# Nanobody mutations at a helix and strand of HypA

## The target and its site

The target was HypA, a bacterial maturation factor that helps deliver nickel to hydrogenases. Its site comprised a helix near the N terminus, a neighboring strand with the loop leading into it, and a short helical turn.

Target sequence: MHELSIAMSIIDIAAETSRTHDDARVIAVHLKIGRMSGVVIDALLSAFTIAKEDTVLANAKLMIEDLPVKVRCPKCQCERLADSIQCLCCSVCRTVSAEITQGDELDVVAVELEPLEIRQ

Starting nanobody (VHH) sequence: QLQLQESGPGLVKPSETLSLTCTVSGGSIVLAIHSWGWIRQPPGKGLEWIGHIFFGRFTDYNPSLENRVTISVDTSKNQFSLKLSSVTAADTAVYYCARRLPSGYLPSHRGQGTLVTVSS

Modelled complex:
């Protein structure tokens, strides 16, 4: 399942941050996920719950920013929401656009670690 | 604004190793869940995937090239590279570095391309 592989990669990325910070436990992982990514967020959350067991992320949560698809409309000459992921069309004038300006994100943007004061 | 830029020699002698580097700016290879890879287009032909590396963990190479290809990541420089050994004239092509979504067939982002000529 693609979401399980994505969850494992999130764990690998965050665990590397933990390793360089004295194996601090991870509290949260912040993600940007665009709707063009093909990721089903509920499936990712379920996969993460399973994959994080027995890791430094065992008590961590995912903080997800779900980003809509945006295109640059060649007719309007500005950024517009796309009508759907199946039709990369300007939501105002319906012109098809080849230039996606938002929606293909799939990134870890922050890793929150347990504060040092608590760990002592 | 994610940008990918190819660099490396434009001329390679037969039997030697073609070596290219992709420099990533406006994004992080380490923090991205995407795969990173190389595409080429021989003169007068279509695009051909060479291979890609997933999350710094796995490589997946075109079977026709796999015994000659190495893709690697330098996380400290936010770069990834291609080495293609034992080149012949058939390896003359425009080479592109690319970022691909895990479930996607086509690249979400691609560099400008660099021509590599294999010639005496």

Numbering was sequential along each chain, with no antibody scheme applied. On the target, the site ran from Ser5 to Ile13 along the helix, Met36 to Gly38 around the turn, and Asp104 to Val108 through the loop and strand.

Structures and outcomes alike came from computation, and no binding was measured. Each mutant was built on the best design so far, the incumbent, and compared with it.

## The CDR1 and CDR3 loops

The first mutant combined Leu31 to Phe in the binder's CDR1 with Leu101 to Asp and Ser103 to Thr in CDR3, and was inferior by the score. Neither it nor the starting design was placed reliably on HypA, so contacts could not explain the loss or single out a mutation.

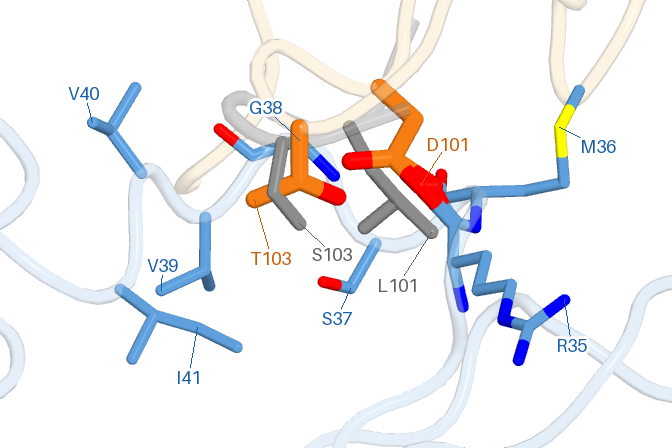
Leu101 to Asp and Ser103 to Thr near target Arg35 to Ile41, with the old binder laid onto the new pose, old side chains gray, new ones orange and target residues blue. Here and below, any dashes link polar atoms that lie close in one sampled model; the text counts only contacts that most of the models share.

Ala32 to Ser, in CDR1, scored about level with the incumbent and was not kept. It added only a hydroxyl group, and the binder's position remained uncertain.

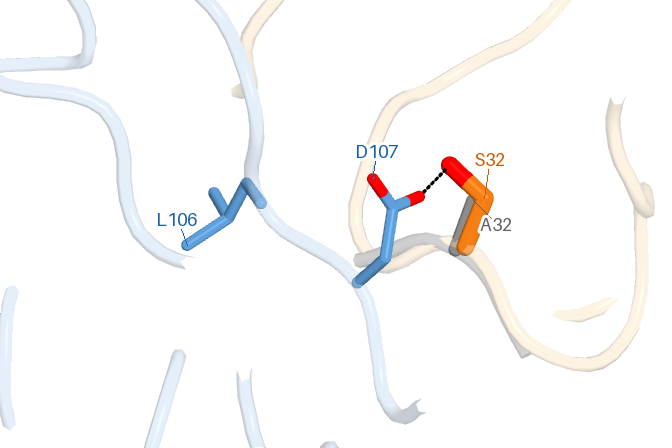
Ala32 to Ser beside target Leu106 and Asp107.

Pro102 to Trp, in CDR3, gave an inferior score. A small ring that restricts the backbone gave way to a large aromatic group, but without a trustworthy complex for either version, the cause stayed open.

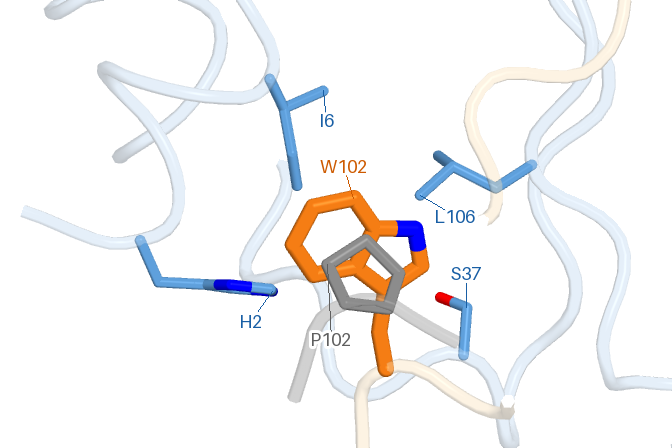
Pro102 to Trp with target His2, Ile6, Ser37 and Leu106.

Leu31 to Lys was inferior by the score. It put a positive charge at a hydrophobic CDR1 position, with no dependable contacts to interpret. The starting design remained the incumbent.

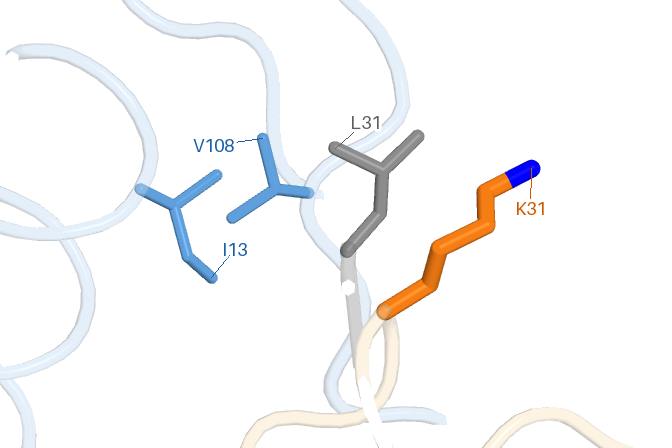
Leu31 to Lys near target Ile13 and Val108.

Ile33 to Leu, also in CDR1, proved superior by the score and was carried forward. The binder now had a well-defined modelled position. Its Leu33 lay against target Ser9, Ile10 and Leu106, bridging helix and strand, and formed a main-chain hydrogen bond with the backbone of target Leu106. Leucine branches one carbon farther from the backbone than its isomer isoleucine, so shape probably mattered more than hydrophobicity.

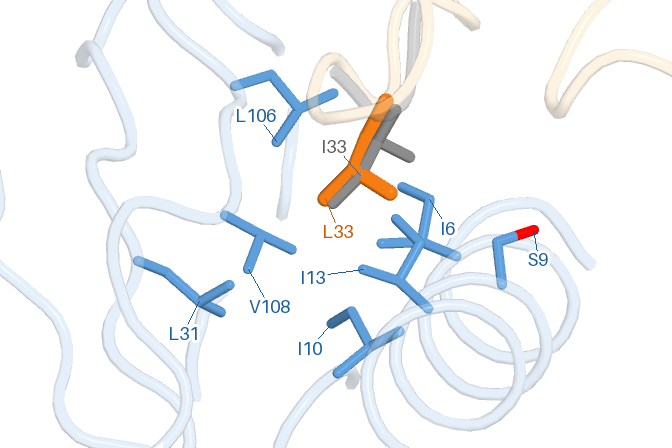
Ile33 to Leu among target Ile6, Ser9, Ile10, Ile13, Leu106 and Val108.

## CDR3 beside the helical turn

With Pro102 to Leu, the score was far inferior to that of the new incumbent. The proline had rested against target His2 and Leu106, whereas the mutant could no longer be placed with confidence. Leucine could also have supplied a nonpolar surface, which suggested that proline's compactness or its hold on the loop backbone mattered.

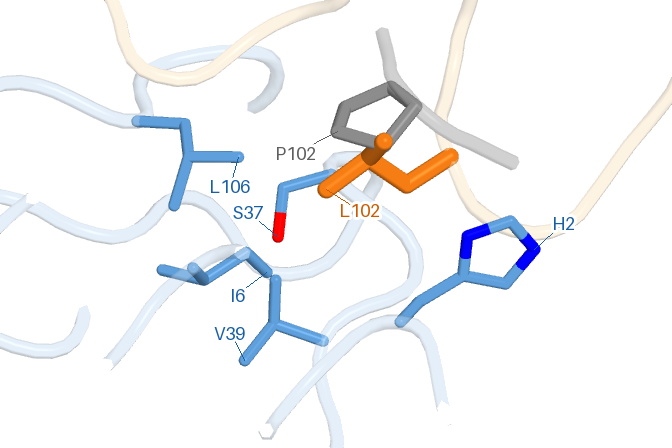
Pro102 to Leu with target His2, Ile6, Ser37, Val39 and Leu106.

Pro102 to Ile was likewise far inferior by the score. The defined arrangement, with proline against target His2 and Leu106, again disappeared. Three larger hydrophobic residues had now fared worse here, consistent with a need for proline's particular geometry.

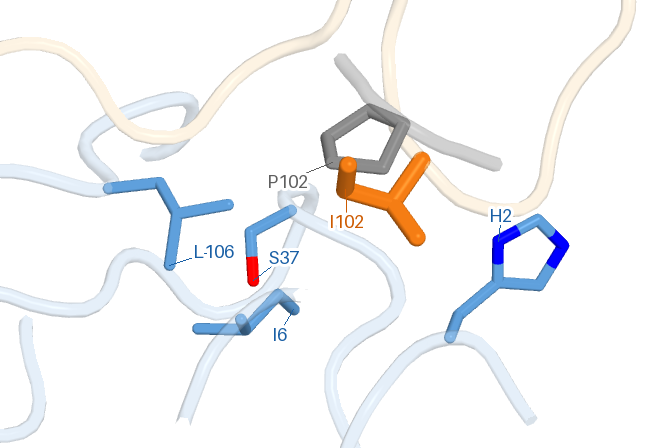
Pro102 to Ile with target His2, Ile6, Ser37 and Leu106.

Next door in CDR3, Leu101 to Asn was inferior by the score. Leucine had packed against target Ser37 and Asp104. Asparagine still touched Ser37 and hydrogen-bonded to target Asp104 and the backbone of Met36 and Ser37. Binder Pro102 also reached target Ile6, and binder Ser103 bonded to the backbone of target Gly38. The new bonds may not have repaid the cost of stripping water from an amide and giving up nonpolar packing.

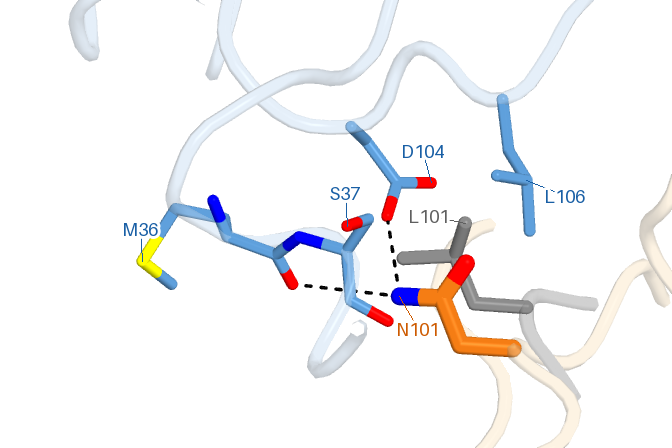
Leu101 to Asn beside target Met36, Ser37, Asp104 and Leu106.

## Across the helix, turn and strand

Phe55 to Tyr, in CDR2, left the score essentially unchanged and was not retained. Both rings lay on target Ser9, and tyrosine also reached Ile13. Binder Arg57 and Pro102 gained contact with target Met8 and Ile6, respectively, while binder Ser108 and His109 lost hydrogen bonds to target Asp104. These shifts may have cancelled out.

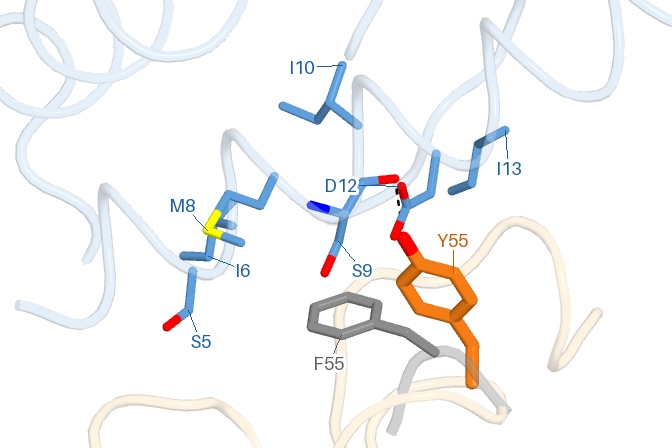
Phe55 to Tyr along the target helix, including Met8, Ser9, Asp12 and Ile13.

A CDR1 mutant carrying Val30 to Leu, Ala32 to His and His34 to Phe was far inferior by the score. In the incumbent, Val30 had only grazed target Ile13, and Ala32 had brushed target Leu106 and Asp107. Binder His34 had done more, hydrogen-bonding to the backbone of target Asp104 and lying against Glu105 and Leu106. The mutant had no reliable placement. Losing the histidine was a plausible cause, though this mutant could not separate the three mutations.

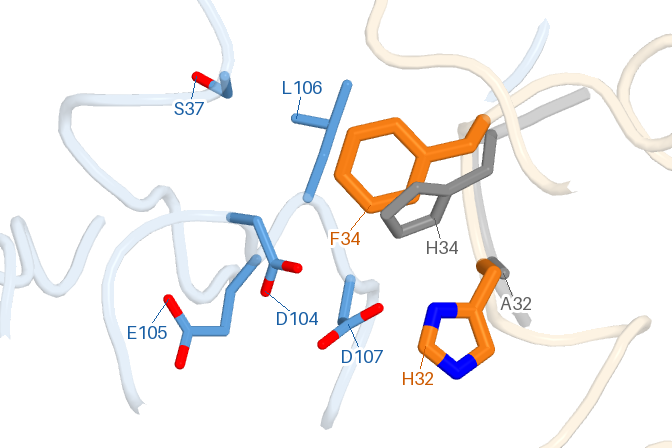
His34 to Phe and Ala32 to His near target Ser37 and Asp104 to Asp107.

Leu101 to Phe, in CDR3, roughly tied with the incumbent, so leucine stayed. The ring preserved packing against target Ser37 and Asp104 and extended it to Met36. Binder Leu33 picked up target Ile6 and Val108, and binder Pro102 also met Ile6, but binder Ser108 and His109 no longer bonded to target Asp104. Set beside the asparagine result, this suggested a preference for a nonpolar side chain, with some freedom in size.

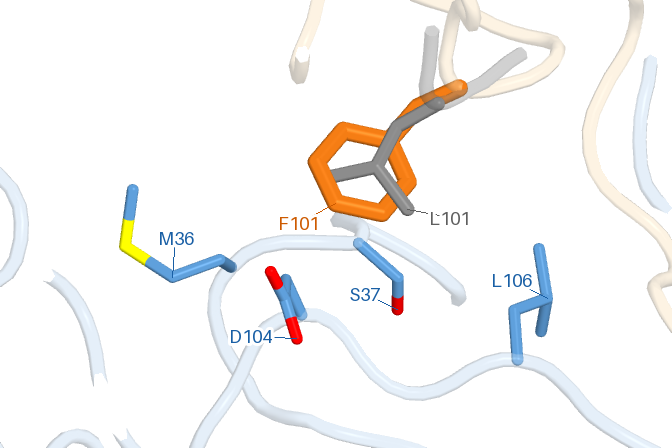
Leu101 to Phe beside target Met36, Ser37, Asp104 and Leu106.

Arg57 to Phe, in CDR2, produced an inferior score. Arginine had formed a salt bridge with target Asp12, which the phenyl ring scarcely reached, and binder Ser108 also lost its hydrogen bond to target Asp104. Removing the positive partner of an acidic helix residue was the likeliest explanation.

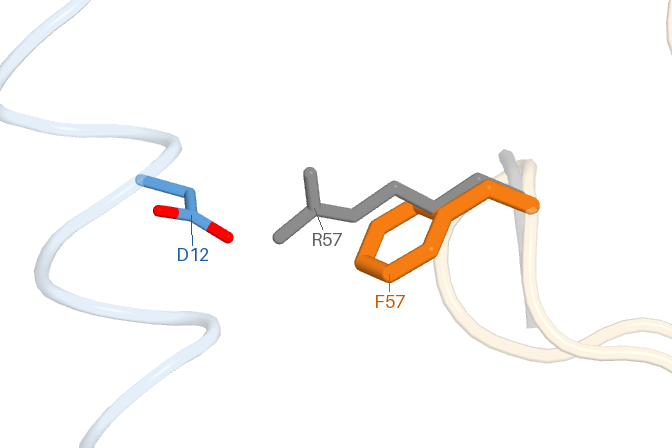
Arg57 to Phe opposite target Asp12.

Taken alone, His34 to Phe was far inferior by the score. Histidine had bonded to the backbone of target Asp104 and packed against Glu105 and Leu106, but with phenylalanine the complex became uncertain. A phenyl ring has no nitrogen to form that bond, and its extra bulk may also have interfered. This mutation was thus sufficient for a drop like that of the CDR1 triple mutant.

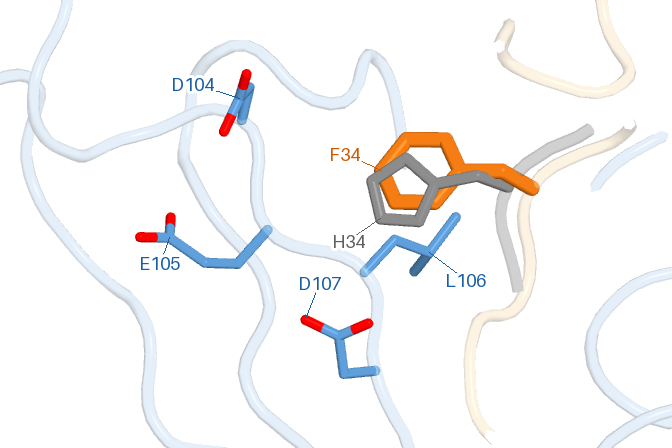
His34 to Phe beside target Asp104, Glu105, Leu106 and Asp107.

Together, Val30 to Ser, Ala32 to Ser and Ser35 to Leu were superior by the score, and this CDR1 mutant became the incumbent. The contacts did not explain why. Binder Ser30 grazed target Ile13 as valine had, and binder Ser32 added a faint touch on Ile13 to those on target Leu106 and Asp107. Binder position 35 had no consistent target contact in either form, and binder Ser108 lost its bond to target Asp104. Ala32 to Ser had been neutral alone, but in a different background, so no single mutation could be credited.

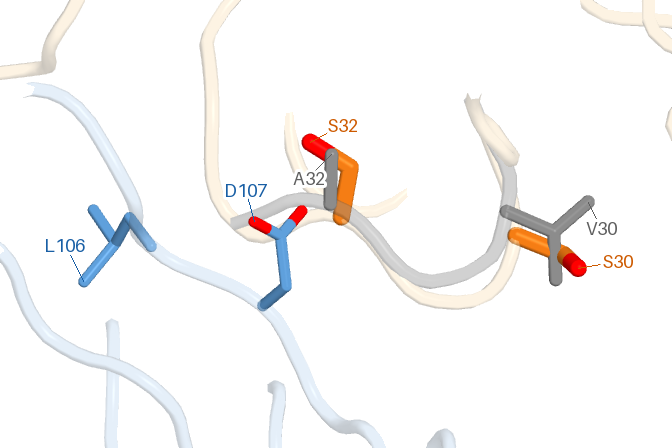
Ala32 to Ser and Val30 to Ser with target Leu106 and Asp107.

## The helix face and neighboring contacts

Phe55 to Asn, in CDR2, earned a superior score and was kept in the incumbent. Phenylalanine had simply rested on target Ser9. Asparagine maintained that contact and hydrogen-bonded to target Ser9 and Asp12. A small amide apparently suited this polar patch of the helix better than the ring of phenylalanine or tyrosine.

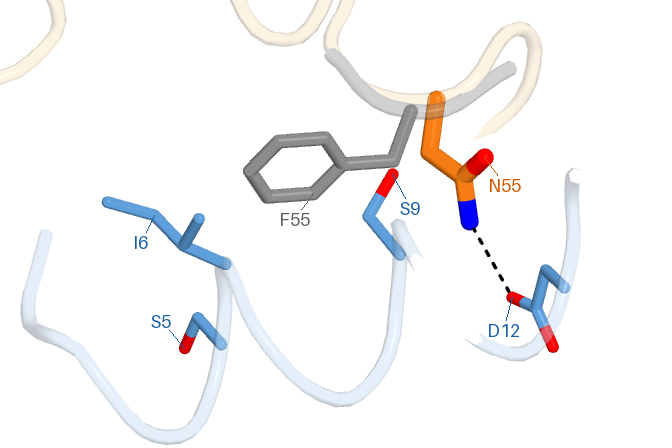
Phe55 to Asn facing target Ser5, Ile6, Ser9 and Asp12.

Leu33 to Val in CDR1, combined with Arg99 to Lys and Ser103 to Asn in CDR3, was far inferior by the score. Valine held on to target Ser9 and Leu106, including the backbone bond, but touched Ile6 in place of Ile10. Lysine preserved the salt bridge to target Asp104. Asparagine kept the bond to the backbone of target Ser37 and added one to His2, while binder Gln1 bonded to target Glu99. Valine's shorter reach may have left the space between helix and strand underfilled, but no mutation was isolated and the contacts hardly explained so large a loss.

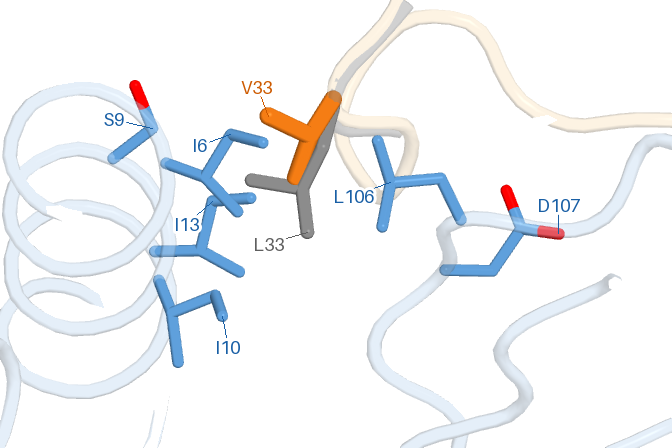
Leu33 to Val among target Ile6, Ser9, Ile10, Ile13, Leu106 and Asp107.

Ser32 to Leu, Asn55 to His and Leu101 to Phe, one in each CDR, yielded a far inferior score. Binder Leu32 pressed on target Asp107, which serine had only brushed. Binder His55 lay against target Ser9 and Ile13 without asparagine's hydrogen bonds, and Phe101 kept leucine's partners, target Met36, Ser37 and Asp104. Elsewhere, packing grew at target Ile6 and Val108, while binder Ser108 left target Asp104. Since Leu101 to Phe had earlier been neutral, suspicion fell on the lost bonds and on a nonpolar group placed against an aspartate.

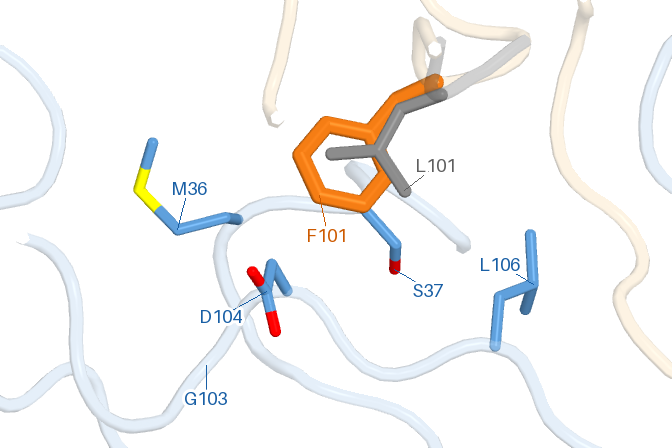
Leu101 to Phe with target Met36, Ser37, Gly103, Asp104 and Leu106.

His34 to Asn, in CDR1, was far inferior by the score. Histidine's bond to the backbone of target Asp104 and its packing against Leu106 gave way to glancing contact with target Leu106 and Asp107. CDR3 contacts also shifted: binder Ser103 and Tyr105 met target Gly38, the binder's own Leu106 replaced its Leu101 against target Met36, and binder Ser108 left target Asp104. Asparagine was polar but probably too short, so both replacements pointed to histidine's combination of reach, ring and hydrogen bonding.

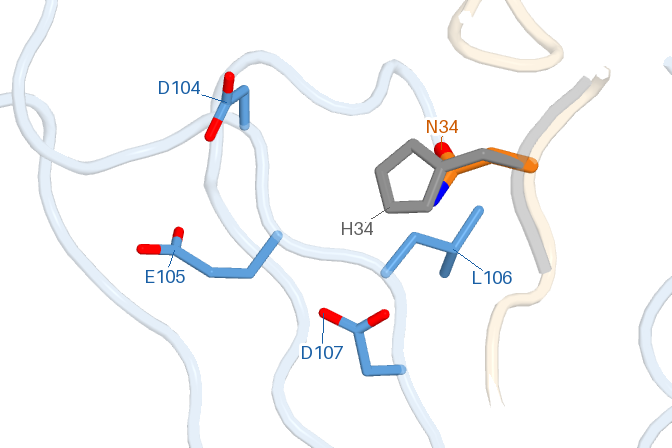
His34 to Asn beside target Asp104, Glu105, Leu106 and Asp107.

## The whole interface

The best design carried Val30 to Ser, Ala32 to Ser, Ile33 to Leu, Ser35 to Leu and Phe55 to Asn. It was far superior to the start by the score, and its interface was predicted with confidence.

Final sequence: QLQLQESGPGLVKPSETLSLTCTVSGGSISLSLHLWGWIRQPPGKGLEWIGHIFNGRFTDYNPSLENRVTISVDTSKNQFSLKLSSVTAADTAVYYCARRLPSGYLPSHRGQGTLVTVSS

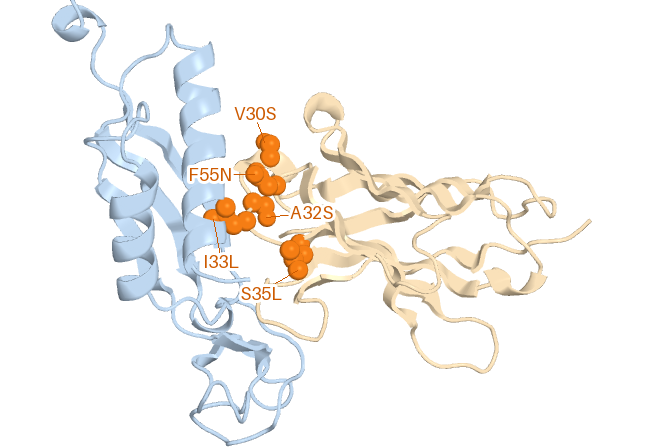
The whole final complex, with the target pale blue, the binder pale orange and side chains that differ from the start as orange spheres.

Along the target strand, the predictions favored backbone pairing, from binder Leu31 to target Val108 and from binder Leu33 to target Leu106. They favored leucine at binder position 33, reaching across to target Ser9 and Ile10, and histidine at 34, bonding to the backbone of target Asp104. Serines at binder positions 30 and 32 and leucine at 35 were supported only as a set.

On the helix, the preferred binder residues were a small amide at 55 for target Ser9 and Asp12 and a positive charge at 57 for Asp12, with binder Phe54 resting on Ser9. In CDR3, the predictions favored leucine or phenylalanine at 101 against the target turn, and proline at 102. Binder Ser103 bonded to the backbone of target Ser37, and binder Arg99, Ser108 and His109 surrounded target Asp104, although none of these was varied alone.

The predictions argued against replacing binder His34 or Pro102, trading Arg57 for a nonpolar ring, putting asparagine at 101 and, less certainly, using a beta-branched residue at 33. Extra contacts alone were a poor guide, and the favored side chains were those whose shape and polarity matched the patch of HypA they faced.